A binder at this site had to pair with exposed carboxylates while also covering aliphatic and aromatic side chains that lay close beside them. The target was a zinc-finger domain-containing transposase of the IS204/IS1001/IS1096/IS1165 family from Streptomycetaceae, and the binder was an antibody Fv, numbered sequentially along each chain. All structures, and all judgements of whether a mutation strengthened, weakened or maintained binding, came from computation rather than measurement.

Target sequence: MRFTTVLKSLVGCEQAVPEDAWFDEEAQVMVVAVRPRSRARRRCGICRSRCPRFDAGAGRRRWRHLDAVGLQLFLEADAPRVSCERHGVVVAAVPWARLRFPRGAEGCRT

Starting heavy-chain and light-chain sequences: VH: EVQLVESGGGLVQPGGSLRLSCAASGFPFYLLRLHWVRQAPGKGLEWVAEFNLLIGRTYYADSVKGRFTISADTSKNTAYLQMNSLRAEDTAVYYCARIIHFYRGGGRIRVAAYWGQGTLVTVSS VL: DIQMTQSPSSLSASVGDRVTITCRASQSISDYLAWYQQKPGKAPKLLIYSADTLQSGVPSRFSGSRSGTDFTLTISSLQPEDFATYYCQQNKDTPWTFGQGTKVEIK

This is the structural model for those sequences.
């Protein structure tokens, strides 16, 4: 079995590219580092409109994902800010999570 | 408890091959993050290779790249270091070490918290 | 590659002495530095990670500090069981380089 296939199955989001995985000993959780595909980058975290990047934000962030192999699983990625015409400077949307102000759908759909 | 046990060391002629084993227990093996570290007699520690089992990634020191290969058998909870085209300078005690991760100050810290006892490889005519 | 220059290469000290070992990185590695202790015939043992954090079970007489690219391991009151060789290792970037080691001998 290919390890990239396992990792993609754990993430379950086509717009998320898995980069690395490890066990966080302090938090006792599994972590998968991901990045968004280019089409999913630089979008408003409130409305998903395409926006210019503002800055790198507060660094990397974790999102709780579906549990795997009996462990809590988190996705970890950069959380840059973007400049939205409607909403100002906000954290960019990510394809694996619901918008900051939900619009009736959760993040990535298969 | 976490345990790592190396085996497979011995005497081999230059140009020969040898396969080291690192049998692991006490943690979920599919999460293994492993380093091979060697120590020539009377010398310091040298990182040789890194293996992330879950994603199948390997990284090798330039001194062994192309000659050494890491693999694993999940049914036996064992990682392997295949050493080919051995040279006298490969003579060392070889350790396998389990890497654990801490998250601090926005960064991931990787440390070798668990070590095996080592296995001696001697490359000599 | 990041080079780790460790000093001194050896030292002799008496029980109760304060011992200081220094490691310098050739470039910025932030706090991505660990210290290991190795006794003769044994595998290395993790003492300190993240430059200044003691690993569980390590006596409080051990401490680590950082100033820029200079890192220090201190043993505040040397004990007979502290006879060993000490190594620093950077874990910022591959290759994961070690310092050359410092042998501590008890007088």
């Amino acid at each position: 079995m290919r390890f990239t296939t396992v990792l993609k199955s754990l993430v379950g989001c086509e717009q998320a590219v898995p980069e690395d995985a490890w066990f966080d000993e302090e938090a006792q959780v599994m972590v998968v580092a991901v990045r968004p595909r280019s089409r999913a980058r630089r979008r408003c975290g409130i409305c998903r409109s395409r926006c210019p990047r503002f800055d790198a934000g507060a660094g990397r962030r974790r999102w709780r994902h579906l549990d795997a192999v009996g462990l809590q699983l988190f996705l970890e990625a950069d959380a840059p800010r973007v400049s939205c015409e409607r909403h100002g400077v906000v954290v960019a949307a990510v394809p694996w999570a619901r918008l900051r102000f939900p619009r009736g759908a959760e993040g990535c759909r298969t | 408890e976490v345990q790592l046990v190396e085996s497979g060391g011995g005497l081999v002629q230059p140009g020969g091959s040898l396969r080291l084993s690192c049998a692991a227990s006490g943690f979920p093996f599919y999460l293994l993050r492993l380093h091979w570290v060697r120590q020539a007699p009377g010398k310091g520690l040298e990182w040789v290779a890194e293996f992330n089992l879950l994603i199948g990634r390997t990284y090798y020191a330039d001194s062994v790249k192309g000659r050494f290969t890491i693999s694993a058998d999940t049914s036996k909870n064992t990682a392997y270091l295949q050493m080919n085209s051995l040279r006298a300078e490969d003579t060392a005690v070889y350790y396998c070490a389990r890497i654990i991760h801490f998250y601090r100050g926005g960064g991931r810290i990787r440390v070798a918290a668990y070590w095996g006892q080592g296995t001696l490889v001697t490359v000599s005519s | 590659d990041i080079q780790m220059t460790q000093s001194p290469s050896s030292l002799s000290a008496s029980v109760g002495d304060r011992v200081t070992i220094t490691c310098r990185a050739s470039q910025s590695i932030s706090d991505y530095l660990a210290w290991y202790q190795q006794k003769p015939g044994k595998a290395p043992k993790l003492l300190i990670y993240s430059a200044d954090t003691l690993q569980s079970g390590v006596p409080s007489r051990f401490s680590g500090s950082r100033s820029g690219t200079d890192f220090t391991l201190t043993i505040s009151s040397l004990q007979p069981e502290d006879f060993a060789t000490y190594y620093c290792q950077q874990n910022k970037d591959t290759p994961w380089t070690f310092g050359q080691g410092t042998k501590v001998e008890i007088k």

Each candidate was built on the running best, initially the starting design, and compared with it.

## Candidate 1: position 53

Heavy-chain Leu53, in CDR-H2, only grazed target Phe3 and was mutated to Trp. Predicted affinity was unchanged, and the starting design stayed. The indole could not be placed reliably, leaving no evidence of better aromatic packing.

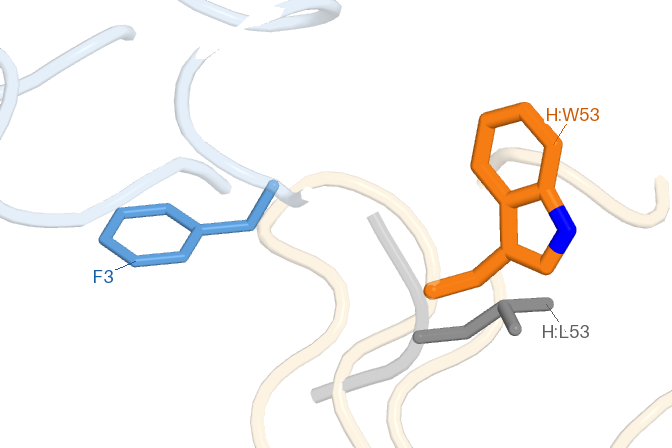
Heavy-chain Leu53 to Trp near target Phe3, with the old side chain gray, the new one orange and target residues blue. The close-ups each come from a single predicted structure, whose polar contacts are dashed; a bond that most other predictions lack is treated as absent in the text.

## Candidate 2: positions 31 and 108

This candidate combined heavy-chain Leu31 to Phe and Arg108 to Tyr. Leu31, in CDR-H1, had packed against target Phe23 and Met30; Arg108, in CDR-H3, had formed a salt bridge with target Asp20 and lain against Trp22. The predicted effect was neutral, and neither mutation was kept. Both new rings had uncertain positions. Tyrosine cannot form that salt bridge, so aromatic packing may have compensated.

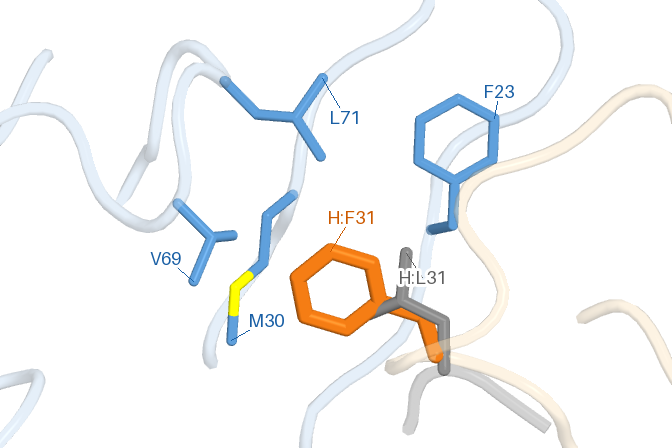
Heavy-chain Leu31 to Phe, with target Phe23, Met30, Val69 and Leu71.

## Candidate 3: position 52

Heavy-chain Asn52, in CDR-H2, hydrogen-bonded to target Asp20 and the Ala21 backbone. Mutating it to Ser left predicted affinity about the same, so Asn stayed. The shorter serine made no consistent contact, but a new salt bridge between heavy-chain Arg104 and target Glu26 perhaps offset the loss.

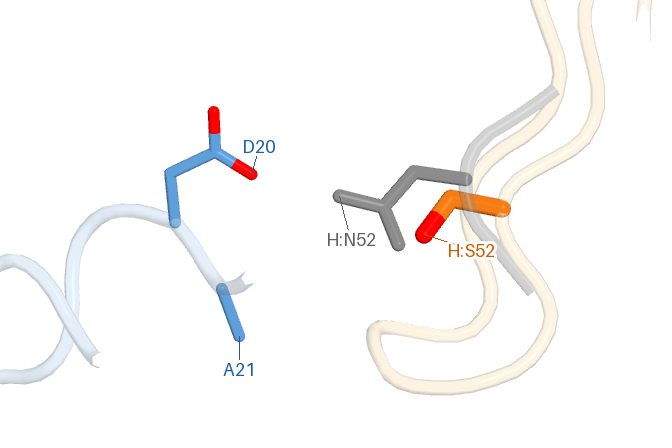
Heavy-chain Asn52 to Ser, with target Asp20 and Ala21.

## Candidate 4: position 31

Heavy-chain Leu31 to Val shortened the side chain resting on target Phe23 and Met30. No change in affinity was expected, and Leu was retained. Valine still reached Phe23, suggesting that the Met30 contact was dispensable.

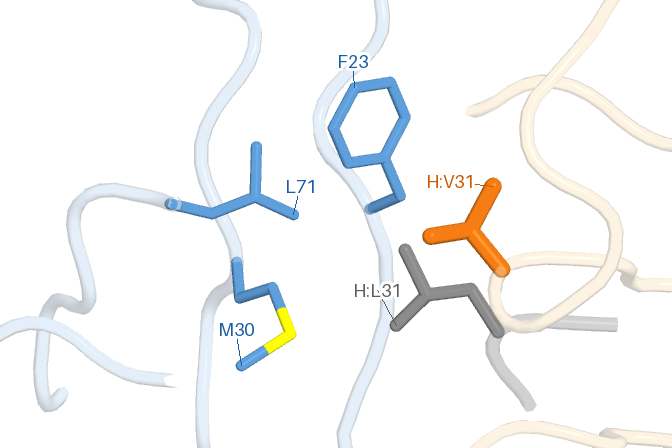
Heavy-chain Leu31 to Val, with target Phe23, Met30 and Leu71.

## Candidate 5: position 57

Heavy-chain Arg57 to Glu reversed a CDR-H2 charge that had only brushed target Glu19. The predicted effect was negligible, and Arg remained. Glutamate settled against target Met1, and charge here apparently mattered little.

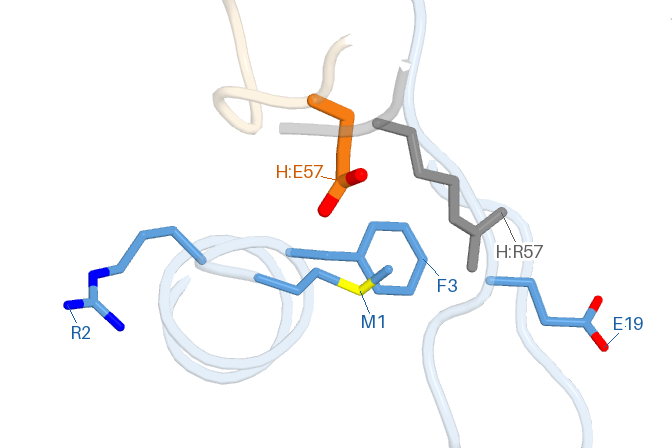
Heavy-chain Arg57 to Glu, with target Met1, Arg2, Phe3 and Glu19.

## Candidate 6: position 30

Heavy-chain Tyr30, in CDR-H1, rested on target Val69 and was mutated to Ile. Predicted affinity held level, so the running best stood. The isoleucine's placement was uncertain, but the aromatic ring seemed unnecessary.

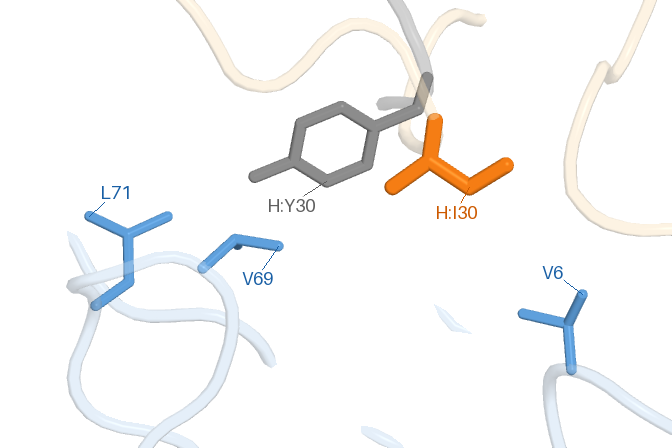
Heavy-chain Tyr30 to Ile, with target Val6, Val69 and Leu71.

## Candidate 7: position 100

Heavy-chain Ile100 to Val trimmed one carbon from a CDR-H3 residue packed against target Glu25. Predicted affinity was higher, and this became the running best. Valine kept that contact. Elsewhere, heavy-chain Leu31 reached target Leu71, while heavy-chain Tyr103 packed against target Asp24 and hydrogen-bonded to Arg62. The smaller side chain may have let the loops settle closer.

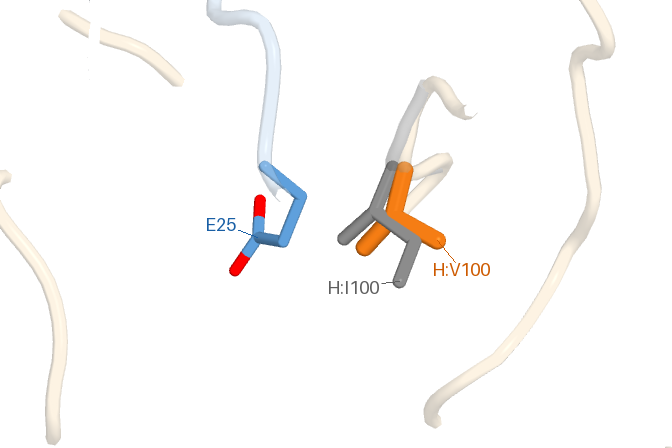
Heavy-chain Ile100 to Val, with target Glu25.

## Candidate 8: position 30

Heavy-chain Tyr30 to Ser removed the ring lying on target Val69. The predicted effect was neutral, and the mutation was dropped. Serine found no lasting partner, and heavy-chain Tyr103 lost a hydrogen bond to target Trp22; neither interaction appeared essential.

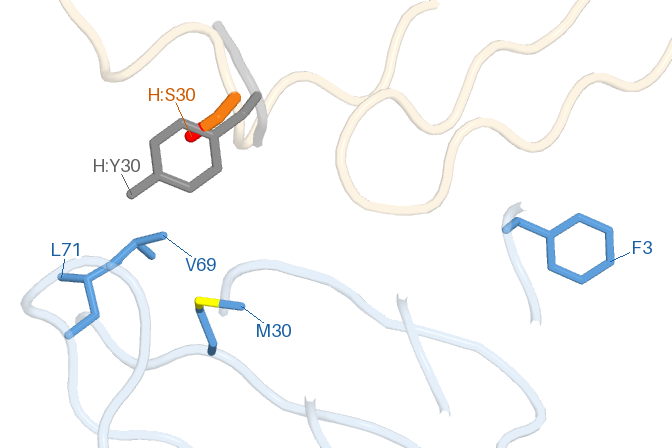
Heavy-chain Tyr30 to Ser, with target Phe3, Met30, Val69 and Leu71.

## Candidate 9: positions 30 and 56

Heavy-chain Tyr30 to Lys was paired with Gly56 to Arg in CDR-H2. The tyrosine had contacted target Val69, and the glycine had scarcely reached Met1. Together they were expected to enhance affinity, and both entered the running best. Lysine packed against Val69, presumably through its methylenes, while arginine merely skimmed Met1 and Phe3. Heavy-chain Ile55 gained contact with target Val6, which may have helped, but neither mutation could be credited alone.

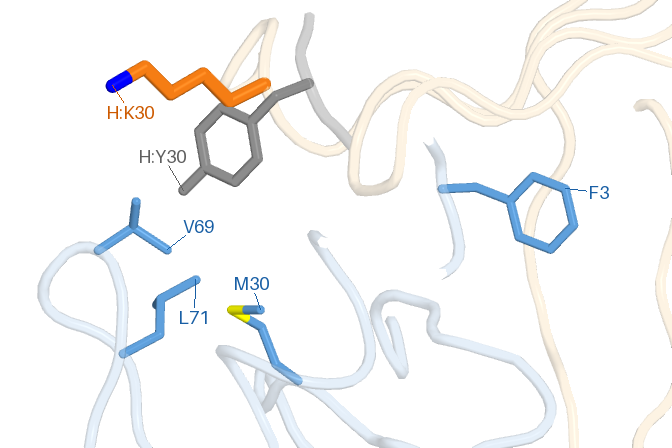
Heavy-chain Tyr30 to Lys, with target Phe3, Met30, Val69 and Leu71.

## Candidate 10: position 101

Heavy-chain His101, in CDR-H3, lay against target Trp22 and was mutated to Gly. The predicted effect was strongly negative, so His stayed. The glycine could not be positioned with confidence. Removing the imidazole probably sacrificed packing against the indole and loosened the loop.

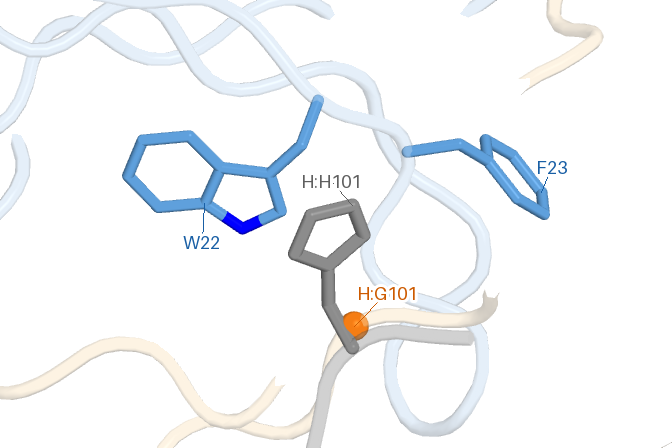
Heavy-chain His101 to Gly, with target Trp22 and Phe23.

## Candidate 11: position 31

Heavy-chain Leu31, now touching target Phe23 and Leu71, was mutated to Gln. Predicted affinity was lower, and Leu was kept. Glutamine contacted only Phe23, and heavy-chain Ile55 lost target Val6, although heavy-chain His101 gained a backbone hydrogen bond with target Glu25. Since Val and, in a pair, Phe had been tolerated, the likely problem was a polar amide on a hydrophobic patch.

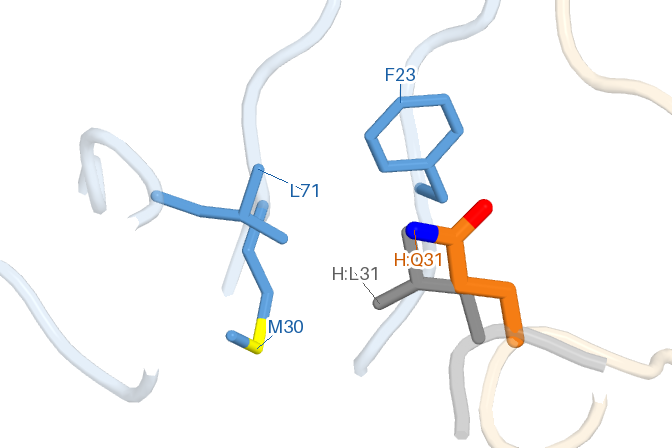
Heavy-chain Leu31 to Gln, with target Phe23, Met30 and Leu71.

## Candidate 12: positions 57 and 103

Heavy-chain Arg57 to Ser accompanied Tyr103 to His in CDR-H3. By this stage Arg57 packed against target Phe3, and Tyr103 only lightly touched target Glu26, Arg62 and Glu76. The pair was expected to reduce affinity sharply and was discarded. Serine still met Phe3, and His103 made a backbone hydrogen bond to Glu26. However, heavy-chain Arg108 lost its salt bridge with target Asp20 and sat near target Arg60. Trading attraction for repulsion may have contributed, though the responsible mutation was not isolated.

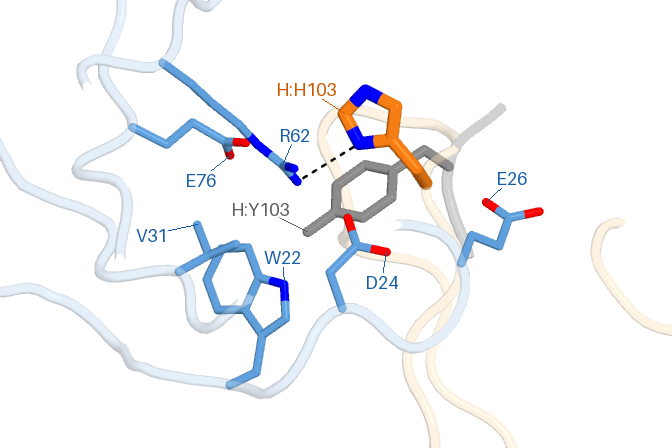
Heavy-chain Tyr103 to His, with target residues including Glu26, Arg62 and Glu76.

## Candidate 13: position 108

Heavy-chain Arg108 to Gly removed the side chain that paired with target Asp20 and covered Trp22. Predicted affinity was far lower, and Arg remained. Glycine just grazed target Glu76, and a new hydrogen bond from heavy-chain Arg57 to the target Glu19 backbone did not compensate. Because Tyr had been tolerated alongside Phe31, lost bulk and added flexibility may have mattered as much as charge.

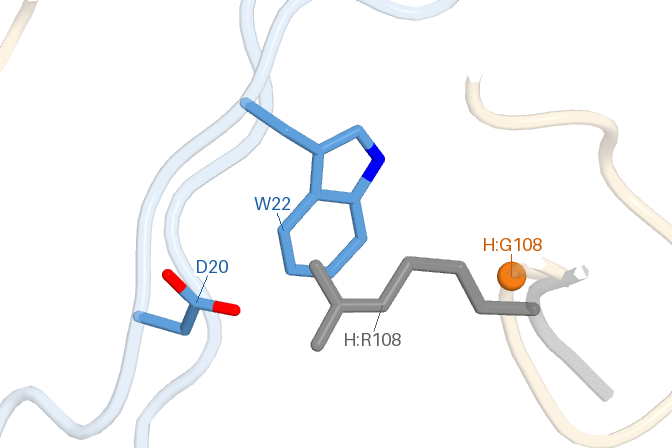
Heavy-chain Arg108 to Gly, with target Asp20 and Trp22.

## Candidate 14: position 103

Heavy-chain Tyr103, in marginal contact with target Glu26, Arg62 and Glu76, was mutated to Arg. The predicted effect was positive, giving a new running best. Arginine hydrogen-bonded to the target Arg60 backbone and packed against Arg62, while heavy-chain His101 gained a backbone hydrogen bond with target Glu25. These interactions apparently outweighed the nearby like charge of Arg62.

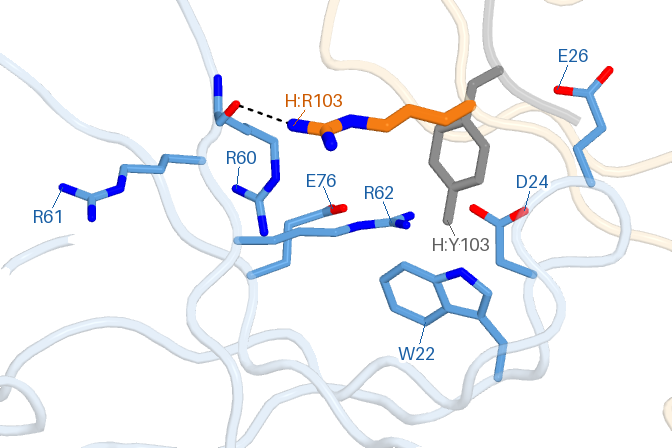
Heavy-chain Tyr103 to Arg, with target residues including Glu26, Arg60, Arg62 and Glu76.

## Candidate 15: position 56

Heavy-chain Arg56, at the fringe of target Met1 and Phe3, was mutated to Leu. Predicted affinity was essentially unchanged, so Arg stayed. Leucine touched the same residues just as lightly, suggesting that positive charge was unnecessary here.

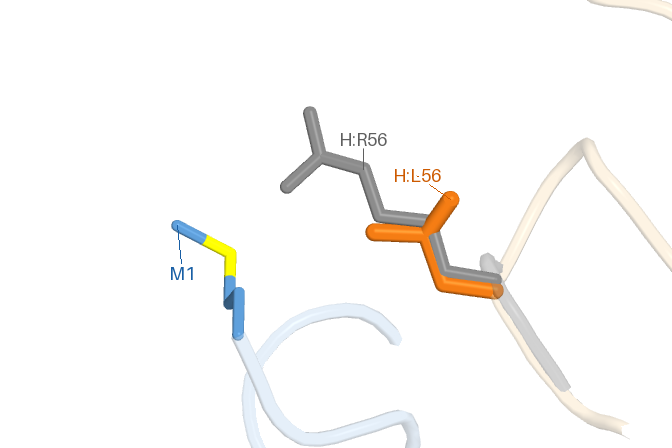
Heavy-chain Arg56 to Leu, with target Met1.

## What the predictions favored

Candidate 14 was the best overall, carrying heavy-chain Tyr30 to Lys, Gly56 to Arg, Ile100 to Val and Tyr103 to Arg. Its predicted affinity was far higher than the starting design's, with moderate confidence in the modelled interface.

Final sequences: VH: EVQLVESGGGLVQPGGSLRLSCAASGFPFKLLRLHWVRQAPGKGLEWVAEFNLLIRRTYYADSVKGRFTISADTSKNTAYLQMNSLRAEDTAVYYCARIVHFRRGGGRIRVAAYWGQGTLVTVSS VL: DIQMTQSPSSLSASVGDRVTITCRASQSISDYLAWYQQKPGKAPKLLIYSADTLQSGVPSRFSGSRSGTDFTLTISSLQPEDFATYYCQQNKDTPWTFGQGTKVEIK

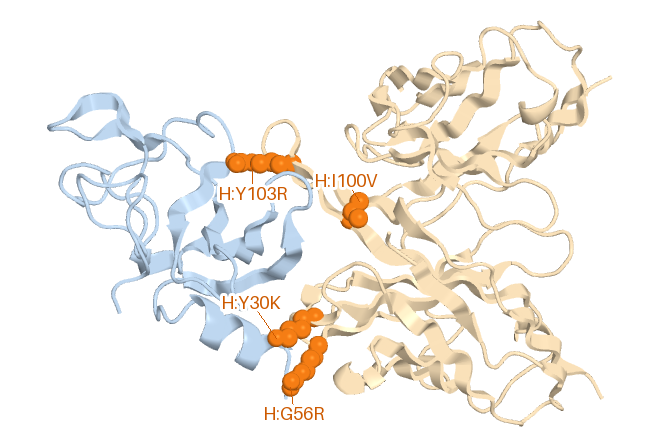
The final complex, with the target pale blue, the binder pale orange and side chains differing from the start as orange spheres.

Heavy-chain residues carried the modelled interface, with no light-chain contacts identified. Heavy-chain Arg33 and Arg98 paired with target Asp20 and Glu25, and Leu54, Ile55 and Phe102 supplied packing, although none of these was varied.

The predictions favored substantial side chains at heavy-chain 101 and 108 against target Trp22, with Arg108 also engaging Asp20. They favored a hydrophobic residue at 31 against target Phe23, compact Val at 100 beside Glu25, and long, hydrogen-bonding Arg at 103 reaching the Arg60 backbone. Heavy-chain positions 30, 52, 53, 56 and 57 tolerated the single mutations tried. The changes to avoid were glycine at 101 or 108, a polar amide at 31, and Ser57 combined with His103.